Researcher: The target is a 4-oxalocrotonate tautomerase domain-containing protein from Streptomyces.

Target sequence: MPHFTVHISEAALDETAEEGLIRRLADAVGSVYGKQFSRLVAVDLIGIPQRRRGIGGKPTDHLAPNITLSLREAAYRHPDVPNAPARLITAITDAVADVLGEQTREQVTVGLLSVPEGRSGTGGRVA

Starting nanobody, numbered sequentially: EVQLVESGGGLVQAGGSLRLSCVASGISISFTIVAWYRQPPGNERDWVATIFGTITLYADSVKGRFTVSRDNAKNTLYLQMNSLEPEDTATYYCWDFDHSIWGQGTLVTVSS

Folding the sequences together gives this model.
Amino acid sequence: MPHFTVHISEAALDETAEEGLIRRLADAVGSVYGKQFSRLVAVDLIGIPQRRRGIGGKPTDHLAPNITLSLREAAYRHPDVPNAPARLITAITDAVADVLGEQTREQVTVGLLSVPEGRSGTGGRVA
Amino acid sequence: EVQLVESGGGLVQAGGSLRLSCVASGISISFTIVAWYRQPPGNERDWVATIFGTITLYADSVKGRFTVSRDNAKNTLYLQMNSLEPEDTATYYCWDFDHSIWGQGTLVTVSS
Repeated sequence: MPHFTVHISEAALDETAEEGLIRRLADAVGSVYGKQFSRLVAVDLIGIPQRRRGIGGKPTDHLAPNITLSLREAAYRHPDVPNAPARLITAITDAVADVLGEQTREQVTVGLLSVPEGRSGTGGRVA
Repeated sequence: EVQLVESGGGLVQAGGSLRLSCVASGISISFTIVAWYRQPPGNERDWVATIFGTITLYADSVKGRFTVSRDNAKNTLYLQMNSLEPEDTATYYCWDFDHSIWGQGTLVTVSS
């Protein structure tokens, strides 16, 4: 299952942003792999309160969005999707900027995590 | 080498039922996204259904009539098609996401 973990300022999360991020991040995956794959995407939104992010050993008020996507490794090397990692980074950044405003684009960070074959499970079974 | 082989197609009357099979080799269907597509005569391939883990997804046109399932012991994907309509006439293909491998297809013809 494609899975997003979004770390973002608690203050930035309202009903509109929540619904927009959930929808637009799912659609970002669909834009790369095919529209039907949007329906497989899980999104977790994690609000960071003031003072709960640190940079350089100090708490900071700079709570720019940090987006992590976890996919099976095969998706990043998919034969039908050239340059999937770069396309995902672009599509995810566009999705966040469209929801939170263009001023956030330069601050958005995206990490793509890979799950190797045999390293995910559901219901206690490798899946 | 990854191979997918569909079977179970044929001629059926409208309102009837048919079950398609897709036997996989070279992969385990338990660990990948597998799907059914169909290509109506003279048209492009359309997505029908997907199974991934415990998640099943259906195109709106088949929801409630078609059921995708699998038998892990036989490494086989199934498509149970009920309440068939002439618009369901197509060559049906199974597809593996990881390798983008298609089977050769099985023809389903639904007569009125």

Modeller: All structures and binding outcomes here are predicted from modelled complexes, not measured.

Researcher: The first trial is D98V, in the nanobody's CDR3. Asp98 forms a salt bridge with the target's Arg72 and packs against its Ala74. What happens?

Modeller: It is expected to reduce affinity, so the starting design remains the incumbent. No reliable pose emerges, but valine cannot pair with arginine, which may explain the loss.

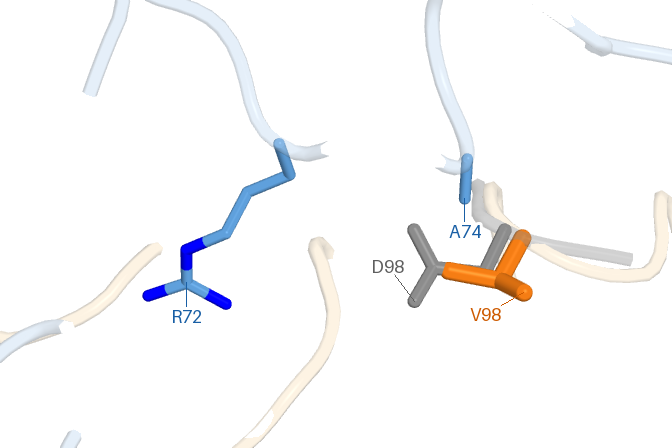
D98V near target Arg72 and Ala74, with the old side chain gray, the new one orange and target residues blue. The close-ups each come from a single predicted structure, whose polar contacts are dashed; the discussion ignores those that don't recur across predictions.

Researcher: What about L57F in CDR2, where Leu57 rests against target Arg39 and Leu40?

Modeller: The predicted effect is negative, with no dependable pose. The ring may fit this spot less well than leucine.

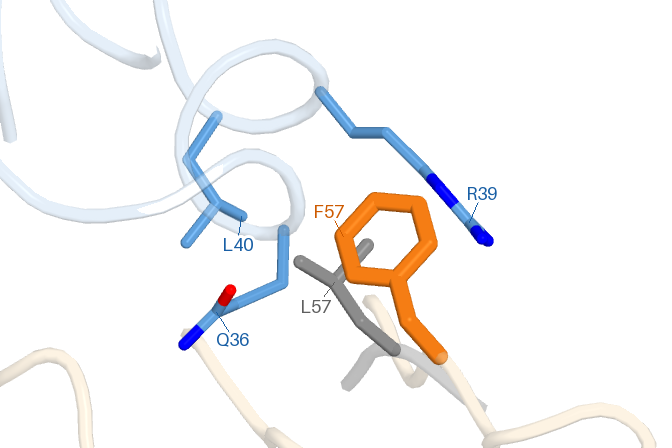
L57F with target Gln36, Arg39 and Leu40.

Researcher: And S30R with F52Y? Ser30 in CDR1 grazes target Ala127, while Phe52 in CDR2 packs against target Met1 and Arg72.

Modeller: The pair is expected to reduce affinity. Arg30 lies near the target's similarly charged Arg125. Tyr52 packs on Met1 and hydrogen-bonds to its backbone, but no longer packs on Arg72. Neither mutation can be blamed individually.

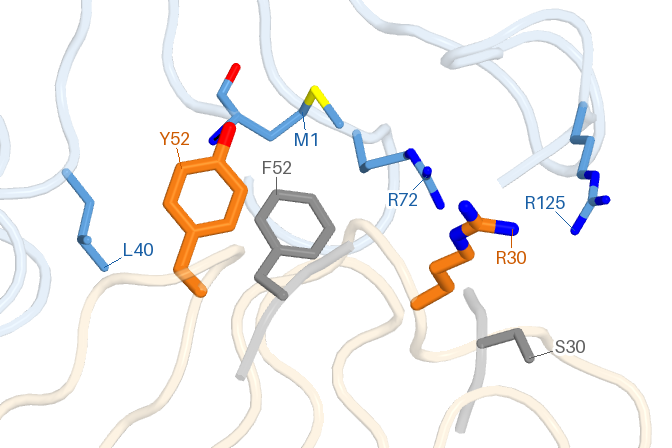
S30R and F52Y with target Met1, Leu40, Arg72 and Arg125.

Researcher: Next come T32D and S100A. Thr32 in CDR1 brushes target Arg72, and Ser100 in CDR3 hydrogen-bonds to target Asp80.

Modeller: Together they are expected to enhance affinity, and both enter the incumbent. The pose shifts: Ala100 settles against target Ala74 and His78, while Asp32 only brushes Arg72. The nanobody's Ile33 and Phe52 now reach target Leu40, and its Trp95 hydrogen-bonds to His78, though some other contacts disappear. The credit cannot be divided.

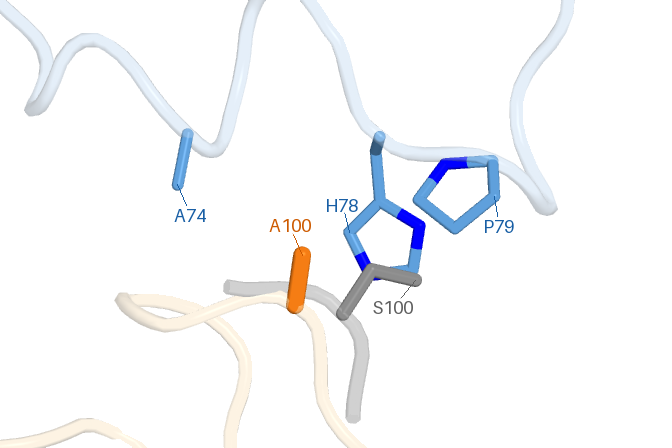
S100A with target Ala74, His78 and Pro79, the old binder laid onto the new pose.

Researcher: Does A100G matter, given that Ala100 packing on target Ala74 and His78?

Modeller: Its predicted effect is negative. Glycine only skims those two and target Pro79, suggesting that alanine's methyl group fills useful space.

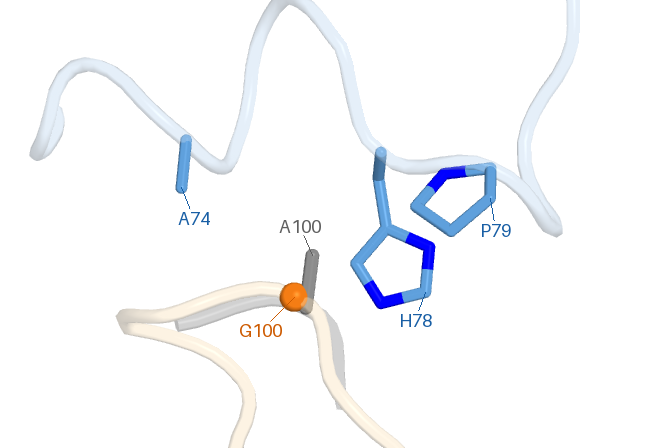
A100G with target Ala74, His78 and Pro79.

Researcher: How does L57V fare? Leu57 still lies against target Arg39 and Leu40.

Modeller: It is expected to reduce affinity, despite new backbone hydrogen bonds elsewhere. Valine keeps Arg39 but loses Leu40, and the nanobody's Trp95 loses target His78. Leucine's length probably lets it span both partners.

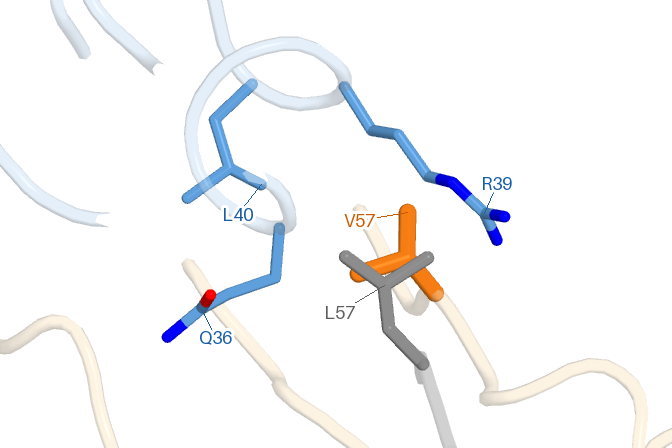
L57V with target Gln36, Arg39 and Leu40.

Researcher: What of F97L? Phe97 in CDR3 sits against target Tyr33, Phe37 and Ala75.

Modeller: The predicted effect is strongly negative, and the pose is uncertain. Leucine is hydrophobic too, but this partly aromatic patch seems to need a broad, flat ring.

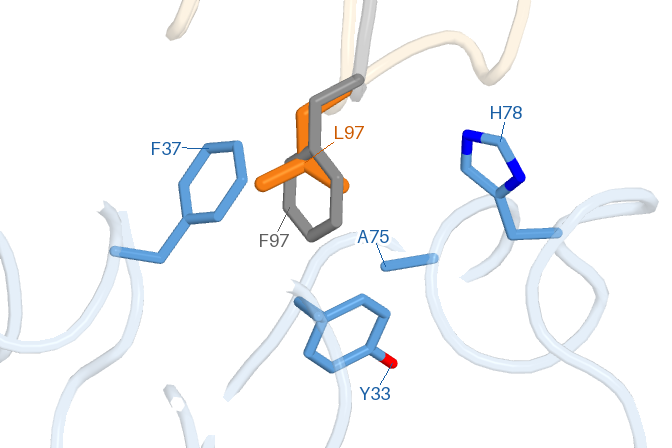
F97L with target Tyr33, Phe37, Ala75 and His78.

Researcher: And D98M? In the incumbent, Asp98 makes only glancing contact with target Arg72 and Ala74.

Modeller: This is expected to reduce affinity. Methionine packs against both, but the nanobody's Trp95 loses target His78, and its His99 loses a hydrogen bond to target Glu117. Extra packing apparently fails to compensate for those losses and the missing charge.

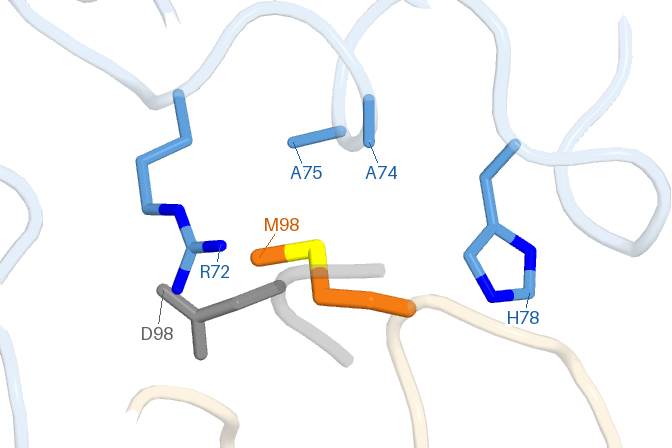
D98M with target Arg72, Ala74, Ala75 and His78.

Researcher: Now S30R with T56L, in CDR1 and CDR2. Neither Ser30 nor Thr56 has a steady contact with the target.

Modeller: The predicted effect is positive, so both are carried forward. Arg30 packs against target Arg125 despite their like charges, and Leu56 finds no lasting partner. Arginines can stack, but S30R also appeared in a losing pair, so the source of the gain is unclear.

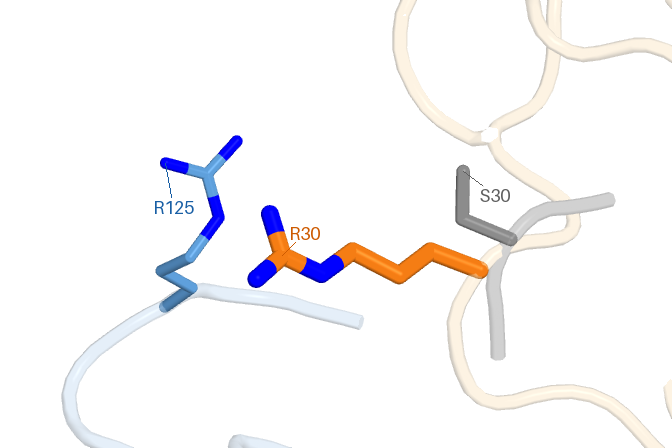
S30R with target Arg125.

Researcher: What about D32S with D98P? Asp32 now forms a salt bridge with target Arg72, and Asp98 packs against the same arginine.

Modeller: They are expected to reduce affinity sharply, and no trustworthy pose results. Removing both acids beside Arg72 is a plausible cause, although proline could also distort CDR3.

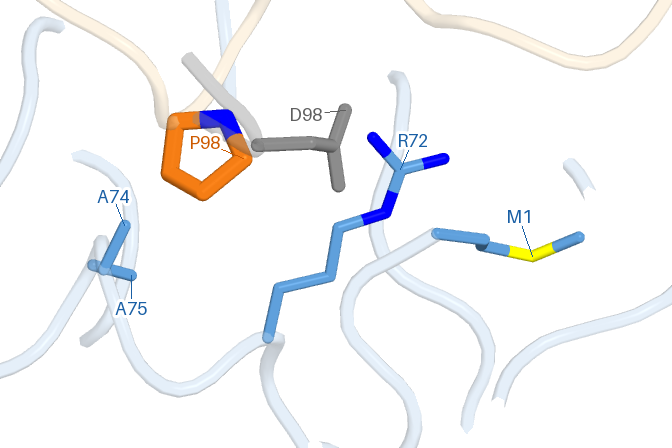
D98P with target Met1, Arg72, Ala74 and Ala75.

Researcher: Next is H99K in CDR3, where His99 hydrogen-bonds to target Glu117.

Modeller: It is expected to enhance affinity and joins the incumbent. Lys99 gives up that bond and sits near the positive Arg72, which hardly explains a gain. The benefit may be indirect: the nanobody's Asp98 regains its salt bridge to Arg72, and its Phe31 adds a backbone hydrogen bond there.

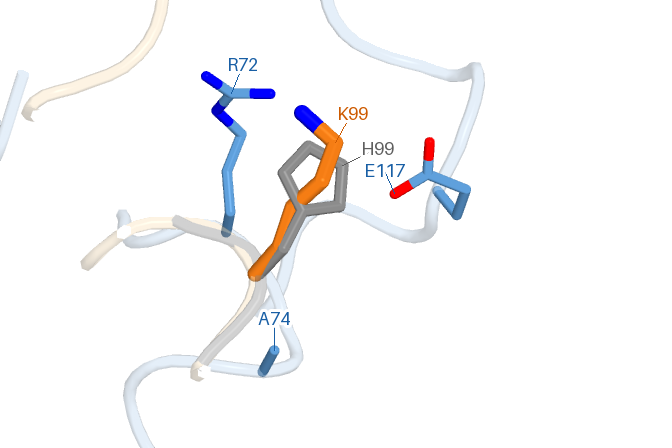
H99K with target Arg72, Ala74 and Glu117.

Researcher: How does F52Y do alone? Phe52 currently packs against target Met1 and Leu40.

Modeller: The predicted effect is essentially neutral, and Phe52 stays. Tyrosine keeps both contacts, so its hydroxyl seems to add little.

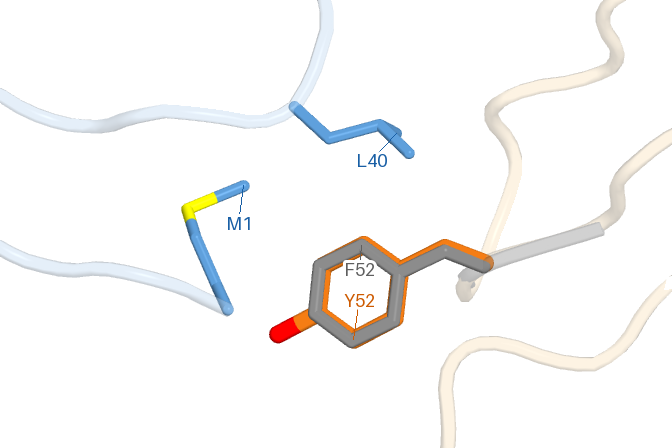
F52Y with target Met1 and Leu40.

Researcher: And F97L on this incumbent, with Phe97 still against target Tyr33, Phe37 and Ala75?

Modeller: Again it is expected to reduce affinity greatly, without a reliable pose. The intervening gains evidently do not replace the ring.

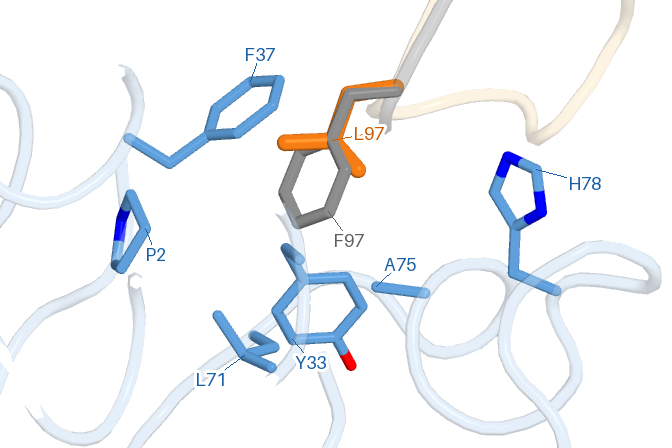
F97L with target Pro2, Tyr33, Phe37, Leu71, Ala75 and His78.

Researcher: What about F31D in CDR1? Phe31 packs against target Thr122, Arg125 and Ala127, and its backbone hydrogen-bonds to target Arg72.

Modeller: The predicted effect is positive, and the mutation is kept. Asp31 retains the backbone bond and the Thr122 contact while forming a salt bridge with Arg125. That pairing probably outweighs the lost packing, including that of the nanobody's Phe52 on target Leu40.

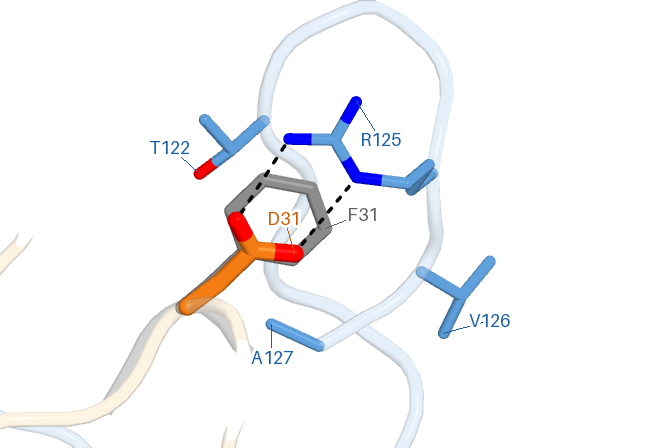
F31D with target Thr122, Arg125, Val126 and Ala127.

Researcher: Then D32Q, at the aspartate that forms a salt bridge with target Arg72?

Modeller: The predicted effect is strongly negative. Glutamine scarcely reaches Arg72, and a new salt bridge from the nanobody's Lys99 to target Glu117 does not make up for it. Polarity without charge appears insufficient here.

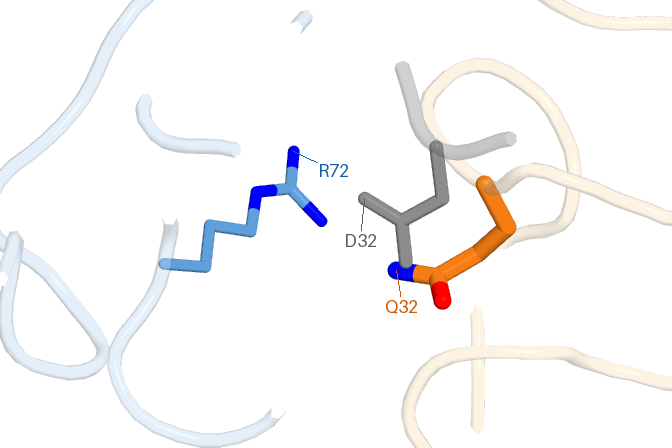
D32Q with target Arg72.

Researcher: How about L57T with D98Q? Leu57 spans target Arg39 and Leu40, while Asp98 packs against target Arg72 and pairs with its charge.

Modeller: The combination is expected to reduce affinity substantially. Thr57 holds only Arg39, and Gln98 merely grazes Arg72 and Ala74. Both losses resemble earlier ones at these positions, but their shares cannot be separated.

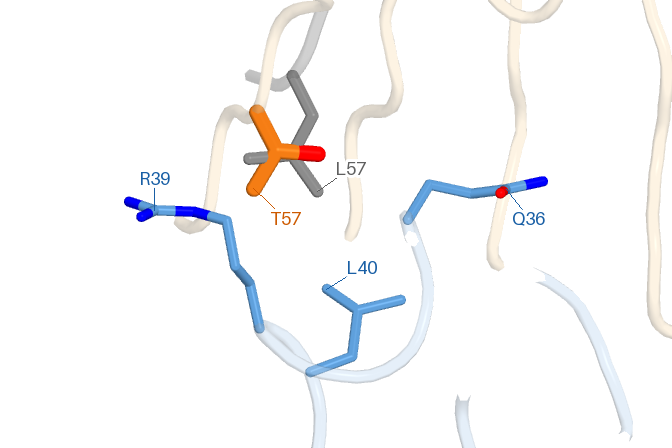
L57T with target Gln36, Arg39 and Leu40.

Researcher: And D32I, a hydrophobic residue in place of the aspartate paired with target Arg72?

Modeller: Its predicted effect is large and negative. Isoleucine hardly meets Arg72. The nanobody's Ala100 also loses target Ala74 and His78, and its Trp102 loses a hydrogen bond to target Asp80, so the salt bridge may help seat the wider interface.

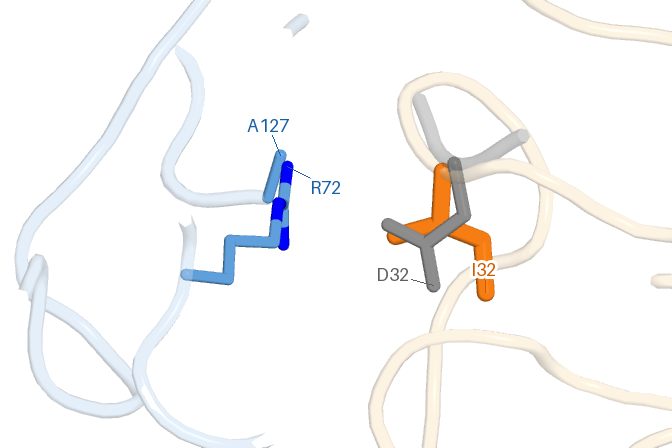
D32I with target Arg72 and Ala127.

Researcher: What of D32Y with I55P? Asp32 holds that same salt bridge, and Ile55 in CDR2 packs against target Leu40.

Modeller: They are expected to reduce affinity severely, with no credible pose. Losing the acid fits the other Asp32 results, though proline might also disturb CDR2.

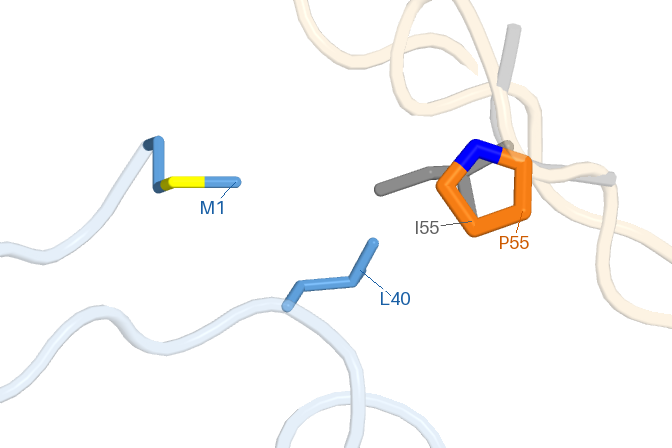
I55P with target Met1 and Leu40, the variant laid onto the earlier design's pose.

Researcher: Which design is best overall?

Modeller: The incumbent carrying S30R, F31D, T32D, T56L, H99K and S100A. Its predicted affinity is far better than the starting design's, and its interface is modelled with confidence.

Final sequence: EVQLVESGGGLVQAGGSLRLSCVASGISIRDDIVAWYRQPPGNERDWVATIFGTILLYADSVKGRFTVSRDNAKNTLYLQMNSLEPEDTATYYCWDFDKAIWGQGTLVTVSS

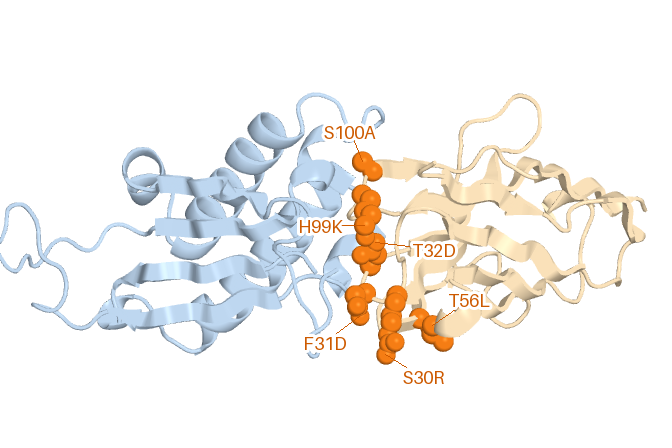
The final complex, with the target pale blue, the binder pale orange and side chains that differ from the start as orange spheres.

Researcher: So what does this target want from a binder?

Modeller: The predictions favor acids facing its arginines: nanobody Asp32 and Asp98 at target Arg72, and Asp31 at target Arg125. They also favor an aromatic Phe97 against target Tyr33, Phe37, Ala75 and His78, a leucine at 57 spanning target Arg39 and Leu40, and alanine over glycine at 100, against target Ala74 and His78.

Position 52 accepts phenylalanine or tyrosine beside target Met1. The nanobody's Ile33, Tyr37, Trp47, Ile55, Trp95 and Trp102 supply further contacts, but none is varied alone. Lys99 is favored over histidine, perhaps indirectly, while the separate value of Arg30 and Leu56 is unresolved.

The changes to avoid, on these predictions, are removing the charge at 32 or 98, shortening or enlarging Leu57, and trading the ring at 97 for leucine.